# Side-chain substitutions in a minibinder against DsrE

The target is the archaeal sulfur reduction protein DsrE.

Target sequence: MVIFSRGEDSHRVEEGLRLVAAMLGMDQPTTVVFVDDGRGILREGALTDELMRDYLTTVSDLAGLYALDASMGKSEMDPALDVTPVTADELAGMMVECKAVVAY

Starting binder sequence: GLNLYGALPAALAQDDPAFAEPRRRWQEFAERHPELAREIEEYFRRNPEAAFMLMIPNPELRDRFLERLRERDPELADLYQRMVDAEQ

Folding the sequences together gives this model.
Amino acid sequence: MVIFSRGEDSHRVEEGLRLVAAMLGMDQPTTVVFVDDGRGILREGALTDELMRDYLTTVSDLAGLYALDASMGKSEMDPALDVTPVTADELAGMMVECKAVVAY
Amino acid sequence: GLNLYGALPAALAQDDPAFAEPRRRWQEFAERHPELAREIEEYFRRNPEAAFMLMIPNPELRDRFLERLRERDPELADLYQRMVDAEQ
Repeated sequence: MVIFSRGEDSHRVEEGLRLVAAMLGMDQPTTVVFVDDGRGILREGALTDELMRDYLTTVSDLAGLYALDASMGKSEMDPALDVTPVTADELAGMMVECKAVVAY
Repeated sequence: GLNLYGALPAALAQDDPAFAEPRRRWQEFAERHPELAREIEEYFRRNPEAAFMLMIPNPELRDRFLERLRERDPELADLYQRMVDAEQ
């Protein structure tokens, strides 16, 4: 599992998306979750780098995306992304089933 | 290469650029808390299939995760609780 928590740090977001892409390229099941300020990454226009937008869209298509306690309206969210909201209880249950959890 | 899910501390010795940030964060933690880091590394040497977690930023999510982890692996949950306490 890879968790994104800091949307304002573009270098950190880029490294996280590279890790996710590497995991998926190795055919490793990878769950991708956005929490706190990291949920801002899911807004339309949030990523200005075209390559990073393509990575995120590809991850959405291949693995799907999750957001913790998402209150963001559908009109604010990038329409190309498939985002499933989760509660803290649901997410904690998902985390204990993963062999590794890394946060960015 | 190593199975990232089962051996992340050992996998941090890999020079694959995709793991550069997790490797850096672990190295920084180990510099601040060398004794605890050694205990965690030894645990994963004995238990290569155990879940690895590198700092969860949300306190509610972290506490719920540790509660569930303690049911499965109380030794690892204690190590992670000590890691959380050390970084307060």

All structures and changes in binding described here are computed predictions, not measurements.

1. The starting binder, which serves as the first template, receives two substitutions: leucine 8 to isoleucine and leucine 61 to alanine. Predicted affinity is about the same, so neither is kept. Position 8 has no steady contact with the target in either form. Binder Leu61 rests against target Leu91, Ala92 and Met95, whereas alanine reaches only Leu91. Binder Asn58 gains contact with target Leu68, which may offset the smaller side chain.

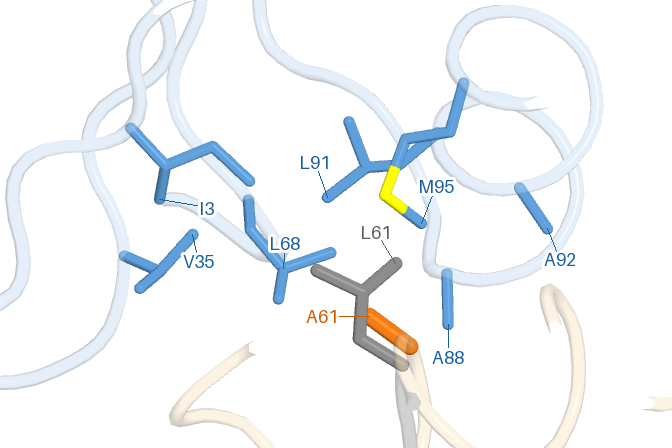
Binder leucine 61 to alanine near target Leu91, Ala92 and Met95, with the old side chain gray, the new one orange and target residues blue. Dashes in these pictures mark polar contacts in a single prediction; the discussion ignores those that don't recur across predictions.

2. Changing proline 57 to glutamate and leucine 61 to valine gives a design predicted to bind more tightly, and it becomes the template. Binder Pro57 lay against target Ser5 and Ala103; glutamate instead forms a salt bridge with target Arg6. Binder Val61 retains target Leu91 and Met95 while trading Ala92 for Leu68 and Ala88. The charge pair, the altered hydrophobic fit or both could explain the gain.

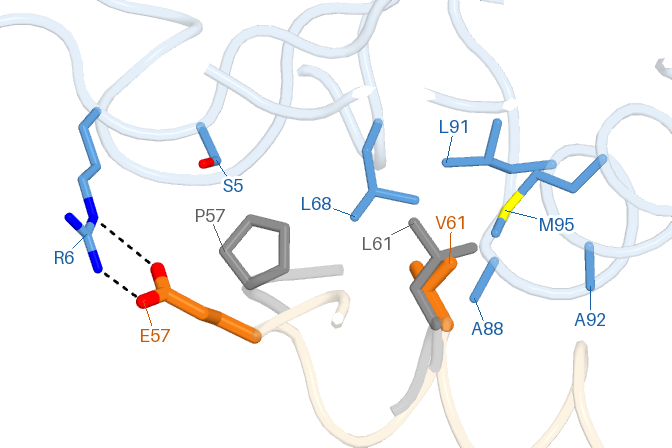
Binder proline 57 to glutamate and leucine 61 to valine, with target Arg6, Leu68, Ala88, Leu91 and Met95.

3. With leucine 4 to phenylalanine and phenylalanine 19 to tryptophan, the design ranks about level with the template, which stays. Binder Leu4 sat against target Met23, but phenylalanine only grazes target Ala100. Binder Trp19 keeps target Leu19 and extends to Val102. More packing at one position may balance less at the other.

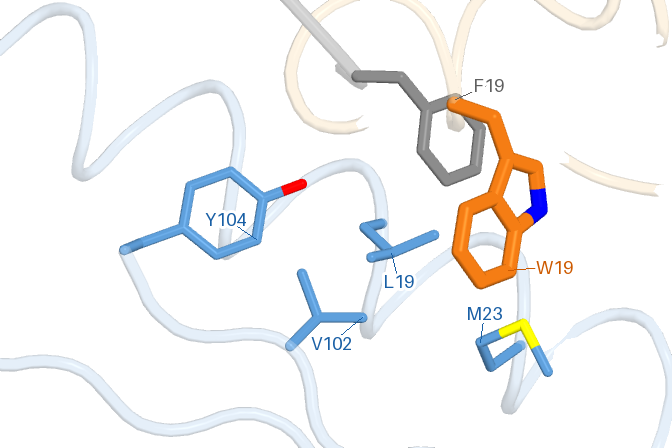
Binder phenylalanine 19 to tryptophan, with target Leu19, Met23, Val102 and Tyr104.

4. This round changes proline 17 to aspartate and arginine 68 to glutamate. Predicted affinity decreases, and both are dropped. Position 17 loses only a glancing contact with target Glu15. Binder Arg68 paired with target Asp89 and lay along Ala92, Gly93 and Val96, of which glutamate retains only Val96. Reversing the charge near an acidic target residue is a plausible cause, though the substitutions are not tested apart.

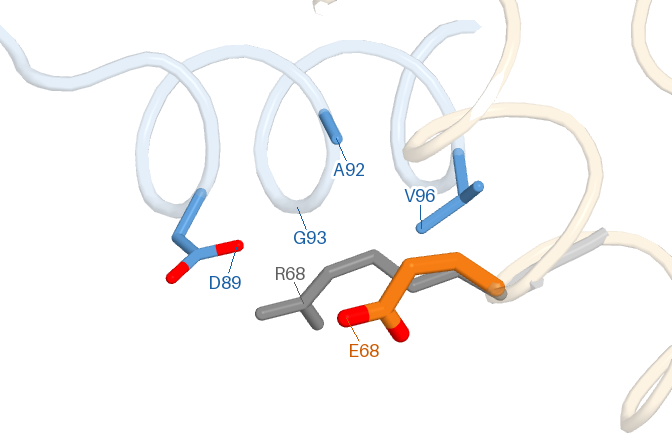
Binder arginine 68 to glutamate, with target Asp89, Ala92, Gly93 and Val96.

5. Pairing leucine 8 to isoleucine with phenylalanine 65 to glutamine brings a large predicted loss, leaving the template unchanged. Position 8 again makes no lasting contact. The ring of binder Phe65 covered target Met95 and Val96, while polar glutamine meets only Met95. Binder Glu21 also loses contacts with target Arg12 and Glu15. Since Ile8 was tolerated in round 1, poorer hydrophobic cover at position 65 is the likelier cause.

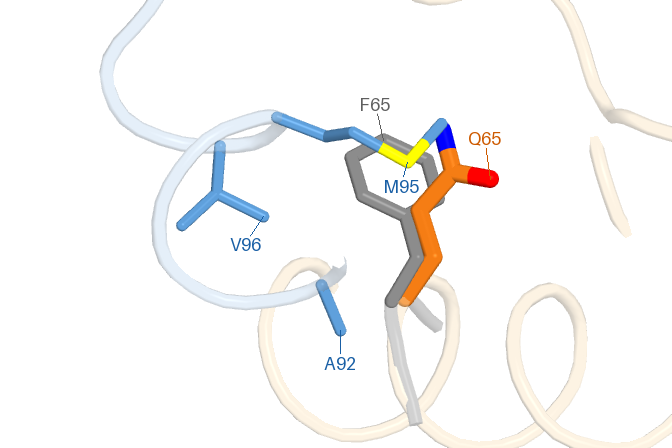
Binder phenylalanine 65 to glutamine, with target Ala92, Met95 and Val96.

6. Next come leucine 54 to phenylalanine and valine 61 to threonine. The design ranks far lower and is set aside. In the template, binder Leu54 brushes target Val101, and binder Val61 nestles among target Leu68, Ala88, Leu91 and Met95. The variant cannot be placed reliably on the target, so its contacts offer no explanation. A hydroxyl in that nonpolar pocket could be costly, as could a bulky ring in the binder loop.

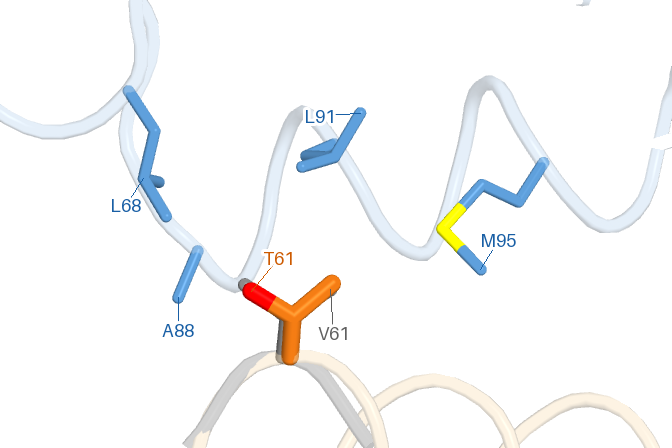
Binder valine 61 to threonine, with target Leu68, Ala88, Leu91 and Met95.

7. After alanine 18 to aspartate and alanine 51 to leucine, the modelled interface improves, and both substitutions enter the template. Binder Asp18 preserves the contact with target Leu19 and the backbone hydrogen bond to Tyr104, and adds a salt bridge to target Arg18. Binder Leu51 reaches target Val96 and Cys98, where alanine met Lys99. Either the charge pairing or the larger nonpolar side chain may be responsible.

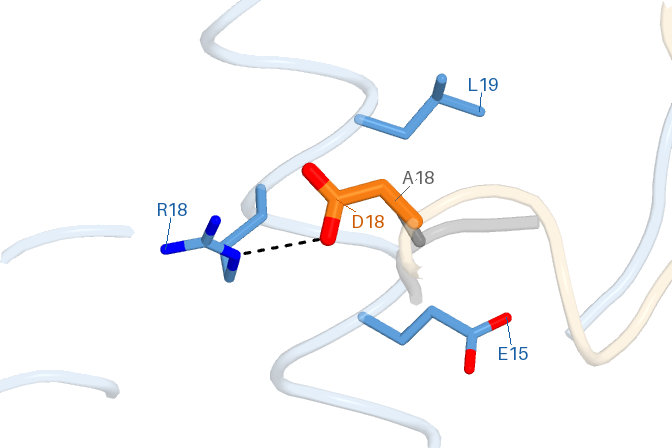
Binder alanine 18 to aspartate, with target Glu15, Arg18 and Leu19.

8. Glutamate 57 to aspartate and arginine 64 to glutamine leave predicted affinity essentially unchanged, and the template stands. The shorter acid at binder position 57 still pairs with target Arg6. Binder Gln64 gives up the salt bridge to target Asp89 and only skims that helix. This bridge appears dispensable, perhaps because binder Arg68 also pairs with the same aspartate.

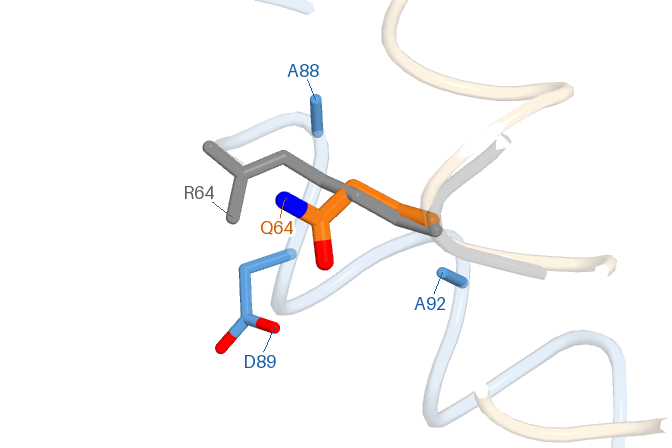
Binder arginine 64 to glutamine, with target Ala88, Asp89 and Ala92.

9. A design carrying aspartate 18 to asparagine and asparagine 58 to tyrosine is predicted to bind more weakly and is not kept. Neutral Asn18 on the binder touches target Ala22 but loses Arg18, Leu19 and Tyr104. Binder Tyr58 lies against target Val35 and Asp36 without the hydrogen bond that asparagine made to Asp36. Both positions surrender polar interactions, so either could account for the decline.

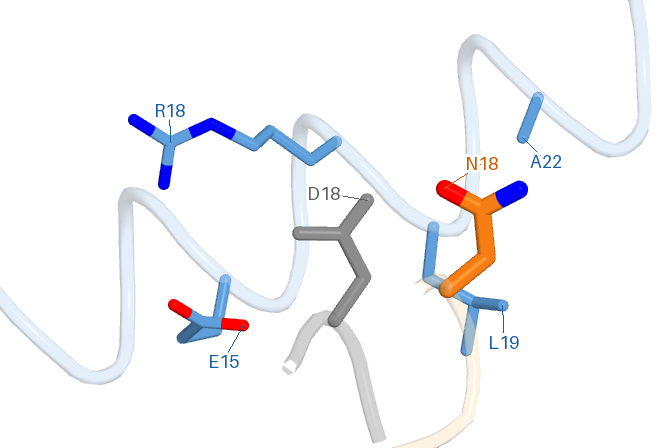
Binder aspartate 18 to asparagine, with target Arg18, Leu19 and Ala22.

10. The substitutions aspartate 18 to tyrosine and arginine 64 to histidine produce no clear predicted gain or loss, so the template remains. Binder Tyr18 lacks the salt bridge but still contacts target Arg18 and Leu19, keeps the backbone hydrogen bond to Tyr104 and adds Ala22. Binder His64 hydrogen-bonds to target Asp89. A charge at position 18 thus seems replaceable when a larger side chain supplies extra packing.

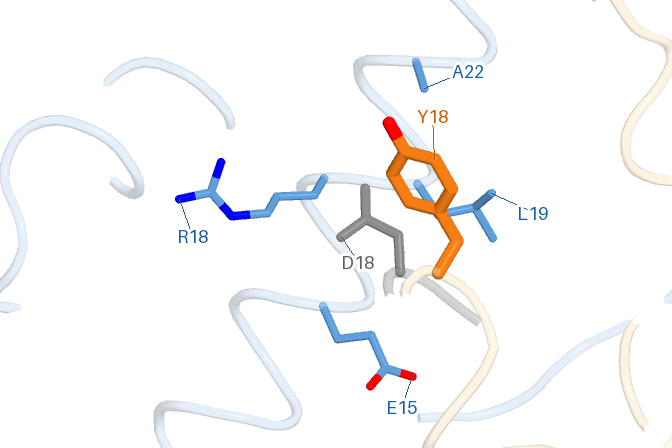
Binder aspartate 18 to tyrosine, with target Arg18, Leu19 and Ala22.

11. With phenylalanine 19 to methionine and valine 61 to tryptophan, the modelled interface deteriorates sharply, and both are discarded. Binder Met19 loses the hold that phenylalanine had on target Leu19. Binder Trp61 spreads to target Ile3 and Val35 while leaving Ala88, and the salt bridge from binder Glu21 to target Arg6 disappears. The large indole may crowd the pocket and shift the binder; touching more residues need not mean a better fit.

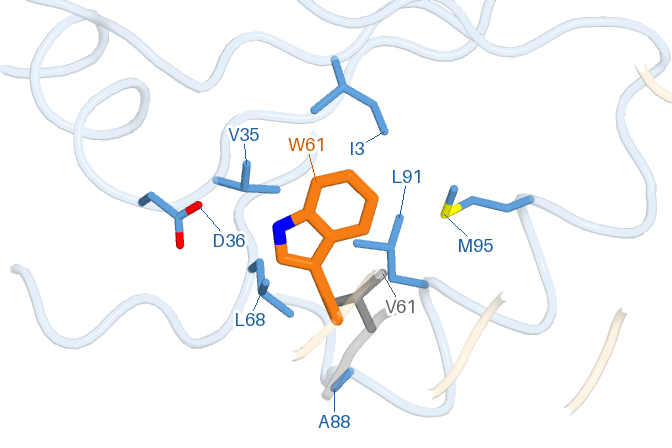
Binder valine 61 to tryptophan, with target Ile3, Val35, Leu68, Leu91 and Met95.

12. This round combines leucine 8 to arginine with isoleucine 56 to tyrosine. The design ranks about the same, and neither is carried forward. Binder Leu8 had come to touch target Ala100, but arginine finds no stable partner. Binder Tyr56 keeps target Ile3, adds Val35 and hydrogen-bonds to Asp36. These additions may be cancelled by losses at position 8 and at binder Arg25, which leaves target Arg6 and Tyr104.

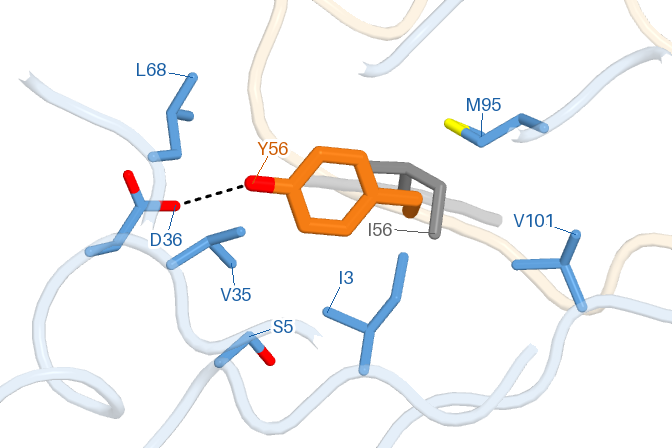
Binder isoleucine 56 to tyrosine, with target Ile3, Val35 and Asp36.

13. On changing arginine 25 to aspartate and methionine 53 to glycine, predicted affinity increases, giving a new template. Binder Arg25 held a positive charge close to target Arg6 and Arg12, whereas aspartate forms a salt bridge with Arg12. Binder Glu21 gains a hydrogen bond to target His11, and binder Gly53 retains little of methionine's contact with target Val101. Turning repulsion into attraction is a likely explanation, although glycine's flexibility may also contribute.

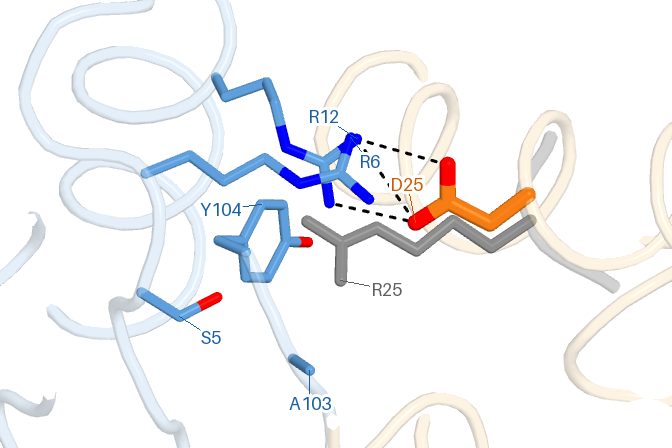
Binder arginine 25 to aspartate, with target Arg6, Arg12, Ala103 and Tyr104.

14. Glutamate 21 to aspartate together with phenylalanine 65 to leucine yields a design predicted to bind far more weakly, so the template is retained. Binder Glu21 engaged target His11, Arg12, Glu15 and Tyr104; aspartate, one carbon shorter, scarcely reaches Glu15. Binder Leu65 keeps target Met95 but loses Val96, as glutamine did, and binder Asp18 loses its salt bridge too. Both substitutions preserve broad chemical character, which suggests that reach matters at one or both sites.

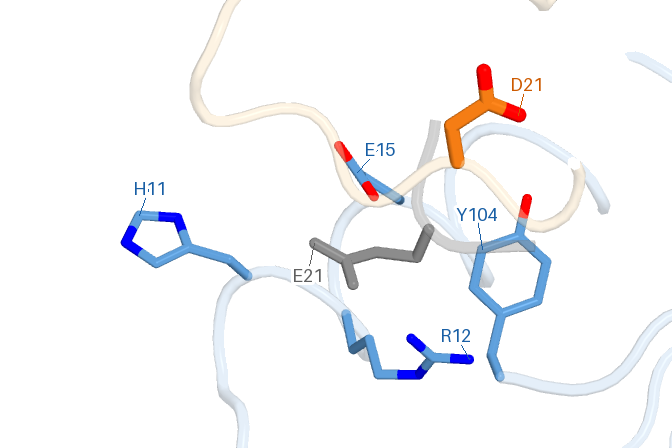
Binder glutamate 21 to aspartate, with target His11, Arg12, Glu15 and Tyr104.

15. Asparagine 58 to glycine and arginine 72 to leucine result in a predicted loss and are not adopted. Without a side chain, binder Gly58 loses the hydrogen bond to target Asp36. Binder Leu72 still meets target Val96 but cannot form arginine's salt bridge with Glu97. Binder Val61 also slips off target Met95. Any of these losses could contribute.

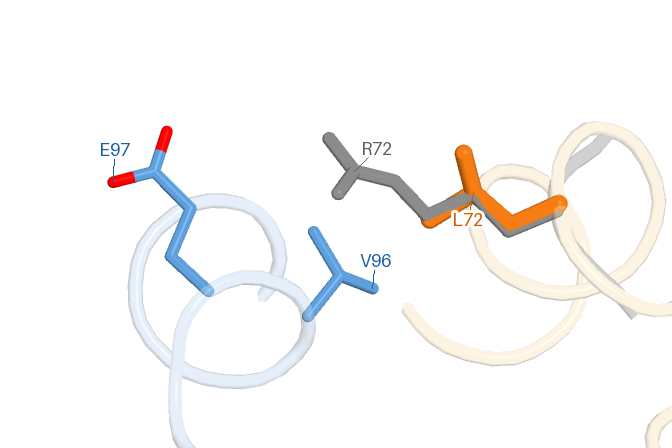
Binder arginine 72 to leucine, with target Val96 and Glu97.

16. Aspartate 18 to alanine and valine 61 to leucine restore two starting residues. The design ranks lower, and the template stays. Binder Ala18 keeps target Leu19 and Tyr104 but loses Arg18, without the extra packing that tyrosine offered. Binder Leu61 occupies the same pocket as valine, touching target Ala92 in place of Ala88. The result supports Asp18 and Val61 as a pair without showing which matters more.

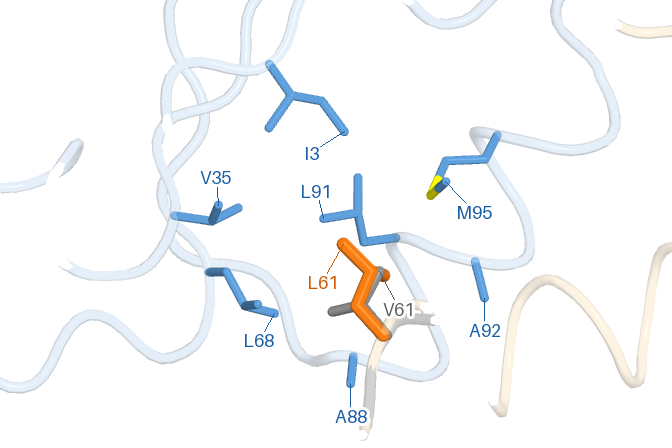
Binder valine 61 to leucine, with target Leu68, Ala88, Leu91, Ala92 and Met95.

17. With tyrosine 5 to arginine and proline 22 to tyrosine, predicted affinity decreases steeply, and neither is kept. Binder Tyr5 covered target Met23, Ala100 and Val102, a nonpolar patch where charged arginine fails to settle. Binder Tyr22 keeps target Val102 and Tyr104 and hydrogen-bonds to the backbone of Ala103, but neighbouring binder Glu21 loses target His11. Uncovering the patch, disturbing Glu21 or both may outweigh the new bond.

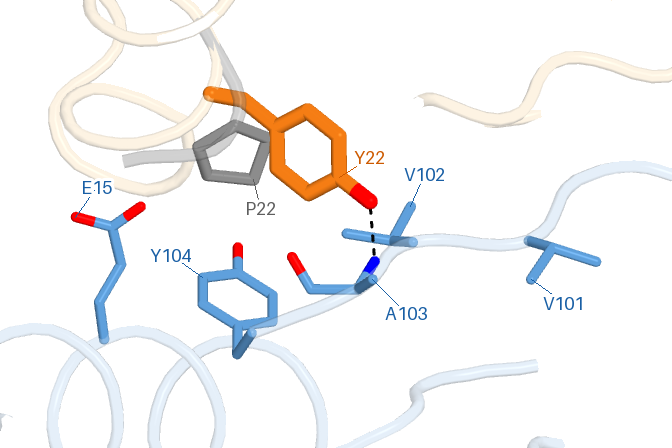
Binder proline 22 to tyrosine, with target Val102, Ala103 and Tyr104.

The best design overall is the template from round 13, which ranks far higher than the start. It carries alanine 18 to aspartate, arginine 25 to aspartate, alanine 51 to leucine, methionine 53 to glycine, proline 57 to glutamate and leucine 61 to valine.

Final binder sequence: GLNLYGALPAALAQDDPDFAEPRRDWQEFAERHPELAREIEEYFRRNPEALFGLMIENPEVRDRFLERLRERDPELADLYQRMVDAEQ

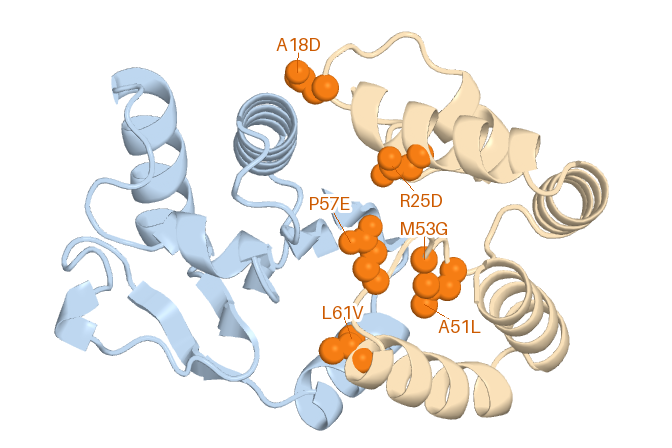
The whole final complex, with the target pale blue, the binder pale orange and side chains that differ from the start as orange spheres.

Against this target, the predictions favor hydrophobic packing combined with complementary charges. On the nonpolar side, they favor compact valine at binder position 61 among target Leu68, Ala88, Leu91 and Met95, an aromatic ring at 65 across target Met95 and Val96, and tyrosine at 5 over target Met23, Ala100 and Val102. Binder Pro22 and Leu51 add packing, while binder Phe52 pairs its backbone with that of target Val101.

For the target's arginines, they favor acids: binder Glu21 and Asp25 facing Arg12, either acid at 57 facing Arg6, and aspartate at 18 facing Arg18, where tyrosine also appears tolerated. For the target's acids, they favor binder Arg68 at Asp89, Arg72 at Glu97 and a hydrogen bond from Asn58 to Asp36. Binder positions 8 and 64 seem more permissive.

Because substitutions came in pairs, each single preference is an inference. With that caution, the predictions favor avoiding like charges at binder positions 25 and 68, polar or very bulky residues at 61, a charge at 5, and smaller side chains at 21 and 65.